User: What surface does this minibinder cover on its target, a DUF2442 domain-containing protein from Eubacteriales?

Target: MSSRSEMQPPTILRVMPLEGFRLRLELGSGSVLDLDMSNRLDTIRFCPLREPEVFQSVTTDGRRLYFGRALEITAEEAMSLAMVPPPRYVPGGEKSG

Starting binder: RNRFDYGATSAPYIDSRGRERTFPLFREDQPLVFALQIRRDGRATGLIVAYRPRDRATILVLGPNPDARAMARIGARALRRQGYRVEIQ

Here is the predicted structure of the unmutated complex.
Amino acid sequence: MSSRSEMQPPTILRVMPLEGFRLRLELGSGSVLDLDMSNRLDTIRFCPLREPEVFQSVTTDGRRLYFGRALEITAEEAMSLAMVPPPRYVPGGEKSG
Amino acid sequence: RNRFDYGATSAPYIDSRGRERTFPLFREDQPLVFALQIRRDGRATGLIVAYRPRDRATILVLGPNPDARAMARIGARALRRQGYRVEIQ
Repeated sequence: MSSRSEMQPPTILRVMPLEGFRLRLELGSGSVLDLDMSNRLDTIRFCPLREPEVFQSVTTDGRRLYFGRALEITAEEAMSLAMVPPPRYVPGGEKSG
Repeated sequence: RNRFDYGATSAPYIDSRGRERTFPLFREDQPLVFALQIRRDGRATGLIVAYRPRDRATILVLGPNPDARAMARIGARALRRQGYRVEIQ
């Protein structure tokens, strides 16, 4: 057995773009989880995803997600985005909606 | 659609004995950071819940899903990058 397998992120077997700027990730084990990108489209890194053509272009090689030539993210980052909200630094956070 | 505002006071999952369970998400003294279900065959066999009392975070891993602990470690690294002390239970 290898402790390195505990440190590796799960492999992304398939990615499916869903409505509302969400991605469905199927992992190598057959597990499924959804990643919601809709609250991140106002960032410099992810703003290209506002174009549906770019968002819908998503592919994977198992280790990264690729949105054509516009953007790539690692499997670990994708899973982080599925769980952890952006850091809360917003004055009067209610109006950030 | 309103589950973020109001509906998500509990989260269903399948425990290690195959029983359907619900986990209460509200804690009086600990704000919820996230709750993530991991599904297999349409069943929520993993549930990862993170709470943030003050400057630390506690991540709970529930259910037998084979990816759940790896996902929890990823969540912990992300929260540590945000400056939290993180414990996985």

Model: It covers a hydrophobic patch around target Met79, Met83 and Val84, and a neighbouring strand containing Ser31 and Val32. A binder helix and strand supply most contacts. All structures and binding outcomes here are computed, not measured.

User: True or false: the binder variant p.Phe34Tyr/p.Asp67Leu/p.Leu79Lys would outperform the start.

Model: False, it is predicted to underperform. Binder Leu67 keeps the aspartate's packing but cannot hydrogen-bond to target Ser29 and Ser31. Binder Tyr34 gains a hydrogen bond to the target's Met83 backbone, but both it and Lys79 lose target Val84. Any of these losses could contribute.

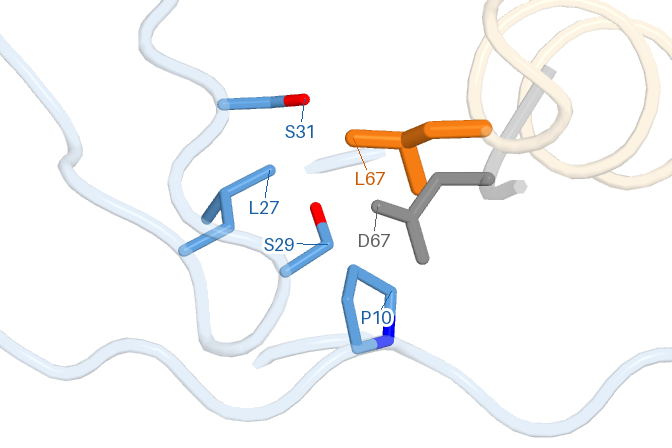
Binder p.Asp67Leu near target Pro10, Leu27, Ser29 and Ser31, with the old side chain gray, the new one orange and target residues blue. These views use one predicted model apiece and draw its polar contacts as dashes; some don't hold up in repeat predictions, and the text doesn't count them.

User: Choose one label for p.Tyr6Pro/p.Leu60Tyr: beneficial, detrimental, or neutral.

Model: Beneficial in the prediction, making this the best design so far. Neither position steadily touches the target before or after, so direct contacts do not explain the gain.

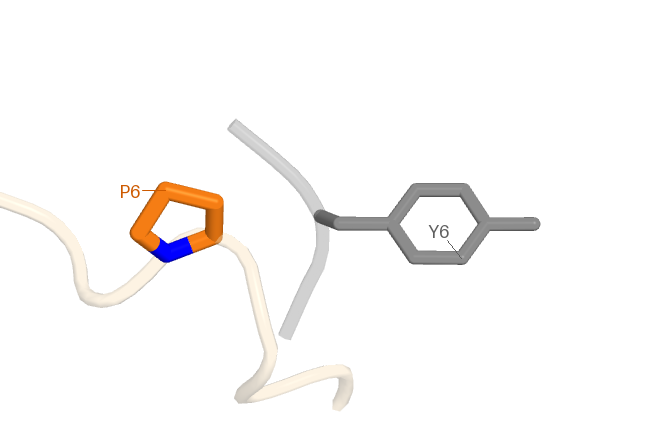
Binder p.Tyr6Pro, with no target residue close enough to draw.

User: Does p.Arg77Tyr/p.Ala78Tyr improve binding over that design?

Model: No, a regression is predicted. In the binder's helix, Tyr77 trades a salt bridge with target Glu76 for contact with target Met7. Binder Tyr78 adds packing and a hydrogen bond to that glutamate, which may not make up for the lost charge pair.

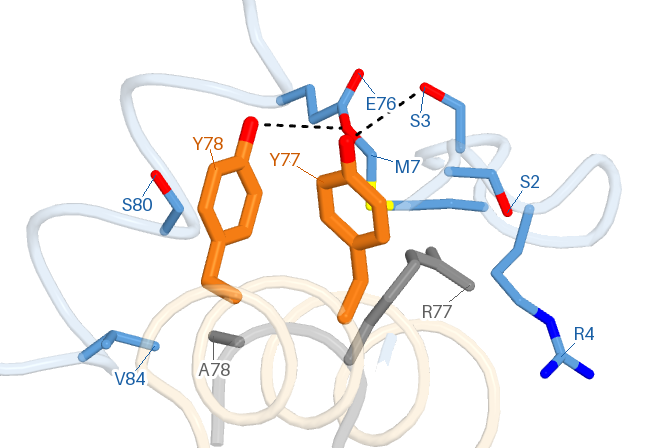
Binder p.Arg77Tyr/p.Ala78Tyr near target Met7, Glu76, Ser80 and Val84.

User: True or false: p.Arg1Phe/p.Val33Leu/p.Ile38Gln would beat the best design so far.

Model: False, it is expected to bind far worse. Binder Phe1 and Gln38 engage target Ser31 and Val32, where their predecessors made little or no contact, while binder Leu33 only grazes target Pro85. The binder shifts, and its Arg39 loses a backbone hydrogen bond to target Val32 and a salt bridge to target Asp34. The new contacts may displace the old pairing.

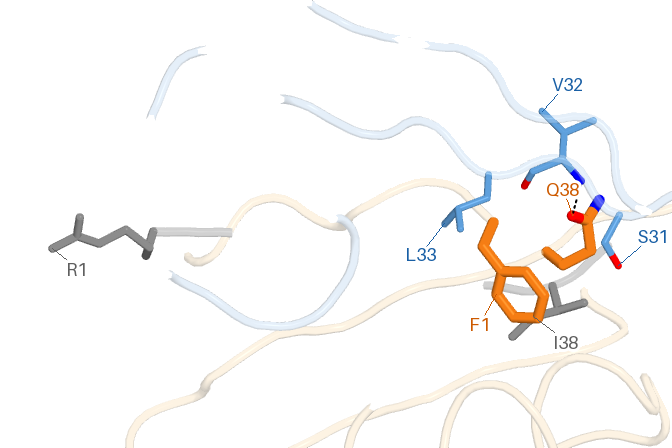
Binder p.Arg1Phe/p.Ile38Gln near target Ser31, Val32 and Leu33, with the old binder overlaid on the new pose.

User: Is p.Asp67Phe/p.Met71Phe/p.Leu79Ile beneficial, detrimental, or neutral?

Model: Detrimental, as modelled. Binder Phe67 reaches target Met7 and Pro10 but gives up both serine hydrogen bonds. Binder Phe71 exchanges target Leu33 and Met79 for Pro10 and Leu27, while binder Ile79 retains target Val84. The pose moves, perhaps to accommodate two rigid rings.

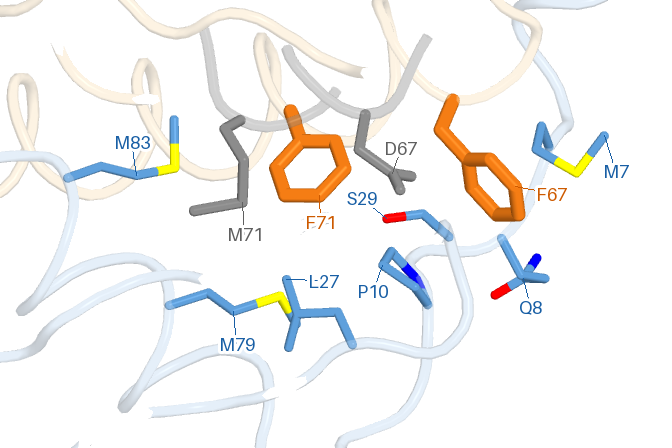
Binder p.Asp67Phe/p.Met71Phe near target Met7, Pro10, Leu27, Ser29, Met79 and Met83.

User: Does p.Arg3Ala/p.Ile74Ser represent an improvement?

Model: No, predicted binding falls sharply. Binder Ile74 rests against target Glu76, Met79, Ser80 and Met83, a surface the small, polar serine hardly reaches. Lost hydrophobic packing is a likely cause, although shortening binder Arg3 also removes its contact with target Asp36.

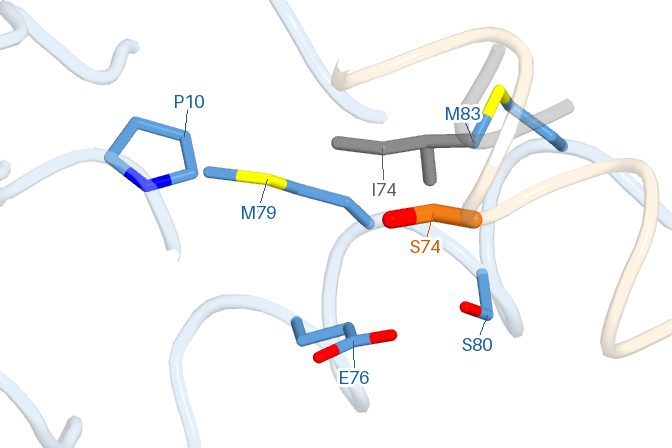
Binder p.Ile74Ser near target Glu76, Met79, Ser80 and Met83.

User: True or false: p.Phe26Lys/p.Arg39Pro/p.Pro53Asp would outperform the best design so far.

Model: True, it is predicted to, and all three mutations carry forward. Binder Pro39 lies against target Val32, giving up the arginine's backbone hydrogen bond and salt bridge but also its proximity to positively charged target Arg24. Binder positions 26 and 53 make no steady contact either way. The pose shifts, bringing binder Phe34 onto target Leu33 and Ala82. Repacking or reduced repulsion may help, but no single mutation can be credited.

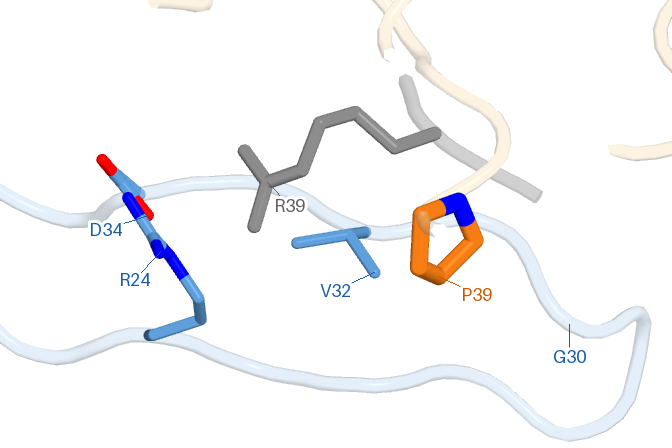
Binder p.Arg39Pro near target Arg24, Gly30, Val32 and Asp34.

User: Which label fits p.Leu32Val/p.Ala78Met: beneficial, detrimental, or neutral?

Model: Neutral by prediction, so neither is kept. Shortening binder Leu32 loses target Pro85, while binder Met78 reaches target Ser80 and Met83 as well as Val84. The loss and gain may cancel.

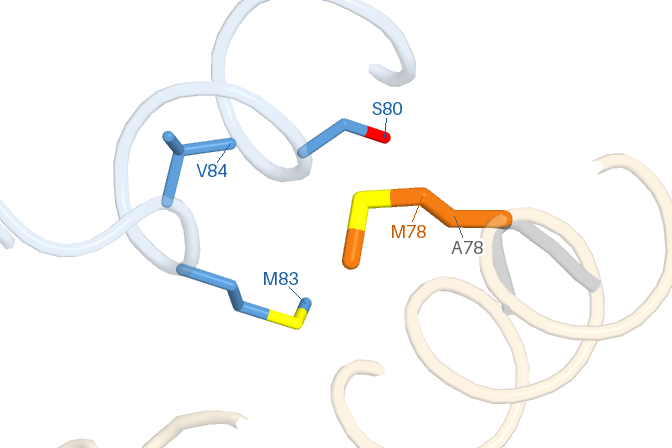
Binder p.Ala78Met near target Ser80, Met83 and Val84, with the old binder overlaid on the new pose.

User: Does p.Asn2Glu/p.Asp67Glu improve binding?

Model: No, a large regression is computed. Binder Glu2 loses the asparagine's packing and hydrogen bond at target Asp34, possibly through charge repulsion. Binder Glu67 still touches target Ser29 but loses the hydrogen bond to it, along with contact with target Pro10 and Leu27. Its charge is unchanged, so length may matter there.

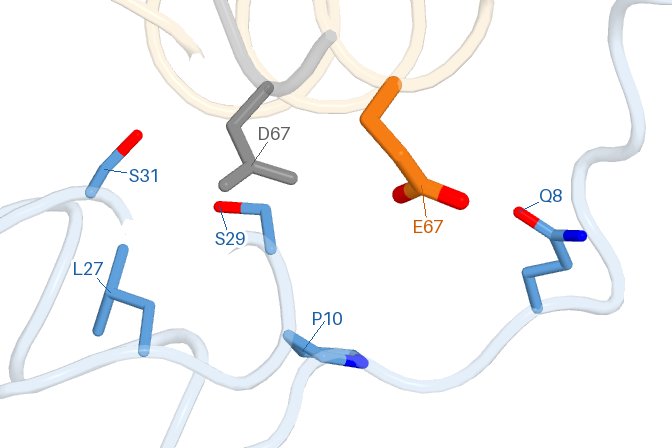
Binder p.Asp67Glu near target Pro10, Leu27, Ser29 and Ser31.

User: True or false: p.Gln37Trp/p.Pro39Ser would beat the best design so far.

Model: False, the two are predicted to tie, and nothing is carried forward. In the binder's strand, Trp37 loses a backbone hydrogen bond to target Val32, while Ser39, which has the backbone NH that proline lacks, gains one. This looks like an even trade.

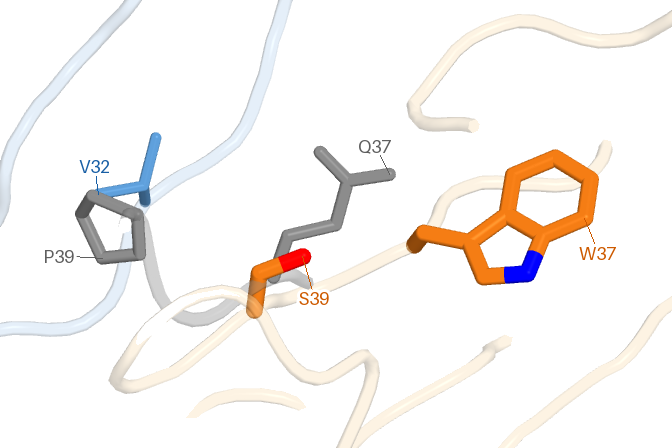
Binder p.Gln37Trp/p.Pro39Ser near target Val32, with the old binder overlaid on the new pose.

User: Choose beneficial, detrimental, or neutral for p.Gln37Ile/p.Met71Ile/p.Gln82Phe.

Model: Neutral in the model, so the best design so far stands. Binder Ile37 and Phe82 lose hydrogen bonds to the target backbone, the latter moving from target Pro85 and Pro87 to Val84. Binder Ile71 loses target Met79 but holds Pro10 and Met83, suggesting another aliphatic side chain can serve here.

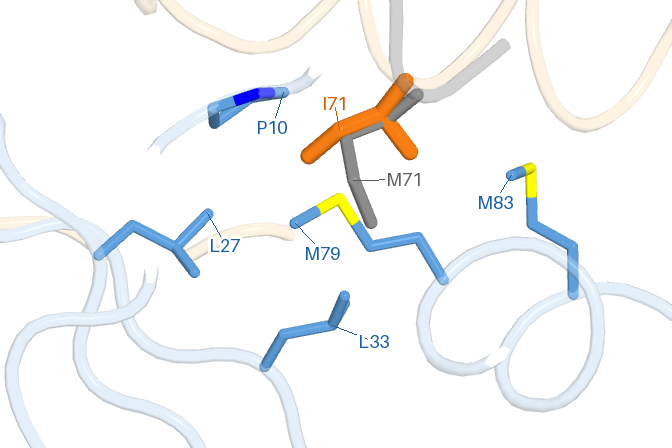
Binder p.Met71Ile near target Pro10, Met79 and Met83.

User: Is p.Phe4Leu/p.Pro39Arg an improvement?

Model: Yes, a predicted improvement, and it becomes the best design so far. Restored binder Arg39 replaces proline's packing with a backbone hydrogen bond to target Val32, and in the shifted pose binder Asn2 bonds to that residue too. Binder position 4 has no steady contact before or after. Backbone pairing may help, but proline belonged to an earlier gain, so context probably matters.

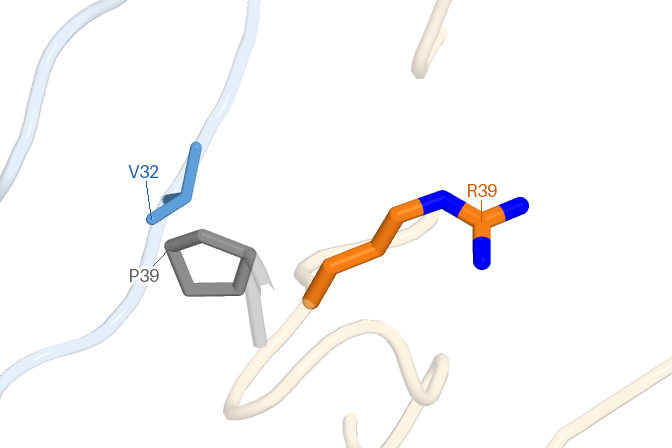
Binder p.Pro39Arg near target Val32, with the old binder overlaid on the new pose.

User: True or false: p.Met71Asp/p.Arg81Ala would outperform that design.

Model: False, it is expected to fall far short. Binder Met71 touches target Leu33, Met79 and Met83, whereas aspartate keeps only Met79. Binder Arg81 has just glancing contacts to lose, so placing a charge against the hydrophobic patch is the likelier cause.

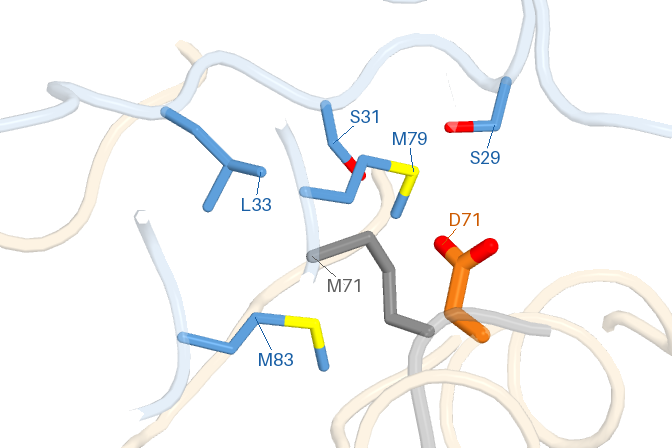
Binder p.Met71Asp near target Leu33, Met79 and Met83.

User: Is p.Val33Met/p.Gly75Met beneficial, detrimental, or neutral?

Model: Strongly detrimental, by prediction. Binder Met33 only brushes target Pro85, where valine sat snugly. Binder Met75 presses on target Met83, which glycine scarcely touched, and binder Ile74 loses that contact. The added bulk may push the helix out of place.

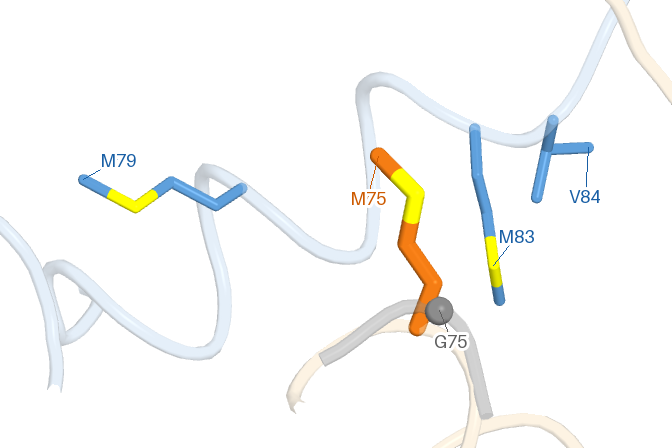
Binder p.Gly75Met near target Met79, Met83 and Val84.

User: Does p.Phe34Val/p.Ile74Ala improve binding?

Model: No, modelled binding worsens. Binder Val34 retains target Met83 but loses Val84 and Pro85. Binder Ala74 keeps only target Met79 from isoleucine's broad packing, adding a backbone hydrogen bond to target Ser80. The smaller side chains probably cover too little of the patch.

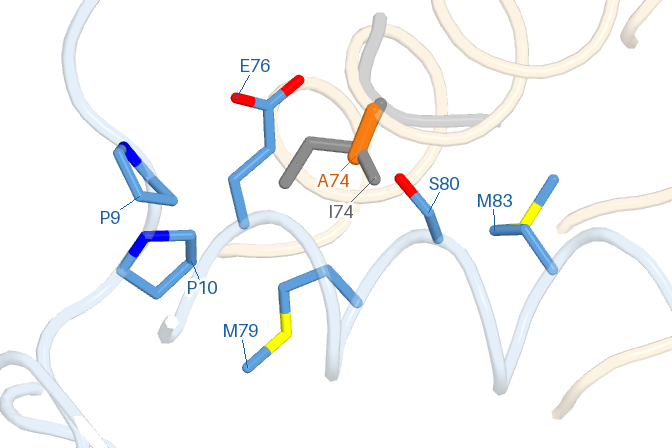
Binder p.Ile74Ala near target Pro9, Glu76, Met79, Ser80 and Met83.

User: True or false: p.Asn2Val/p.Ala78Val would beat the best design so far.

Model: False, it is predicted to underperform. Binder Val2 touches target Asp34 but loses the asparagine's hydrogen bonds to the backbone of target Val32 and Asp34. Binder Val78 meets target Val84 just as alanine does. The lost bonds or valine's poorer fit to a helix could be responsible.

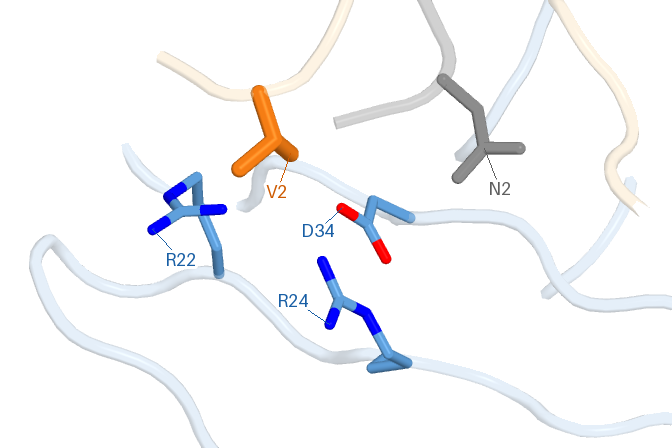
Binder p.Asn2Val near target Arg22, Arg24 and Asp34, with the old binder overlaid on the new pose.

User: Choose one label for p.Phe34Val/p.Ile48Leu: beneficial, detrimental, or neutral.

Model: Neutral, as computed, so it is not adopted. Binder Val34 again keeps only target Met83, while binder Leu48 turns a marginal contact with that methionine into steady packing, perhaps compensating. Binder Asn2 also loses its hydrogen bonds, suggesting they are not essential.

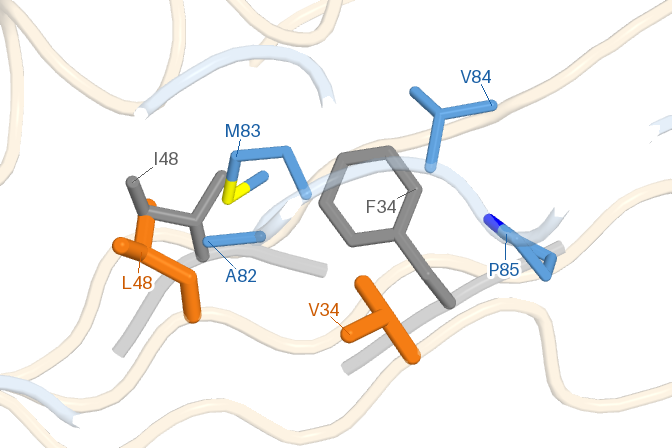
Binder p.Phe34Val/p.Ile48Leu near target Ala82, Met83, Val84 and Pro85.

User: Which design is best overall, and what does this target want?

Model: The best is p.Phe4Leu/p.Tyr6Pro/p.Phe26Lys/p.Pro53Asp/p.Leu60Tyr: RNRLDPGATSAPYIDSRGRERTFPLKREDQPLVFALQIRRDGRATGLIVAYRDRDRATIYVLGPNPDARAMARIGARALRRQGYRVEIQ

It is predicted to bind far better than the start, with a confidently modelled interface. None of its changed residues steadily touches the target, so they may act through the binder's shape or pose.

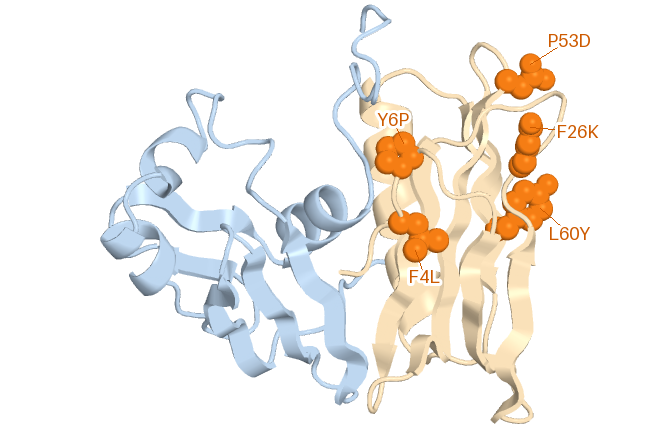
The final complex, with the target pale blue, the binder pale orange and side chains that differ from the start as orange spheres.

The predictions favor sizeable aliphatic side chains in the binder's helix, Ile74 and methionine or possibly isoleucine at 71, over target Met79 and Met83. Around them they favor binder Asp67 bonding to target Ser29 and Ser31, and binder Arg77 pairing with target Glu76. Binder Phe34 and Leu79 extend the hydrophobic cover to target Val84, and binder Arg39 pairs its backbone with target Val32, though 34 and 39 tolerate alternatives in some combinations.

They disfavor a charge at binder position 71, a small residue at 74, bulk at 75, and longer or nonpolar replacements for Asp67. Because every variant combines mutations, each of these preferences remains an inference.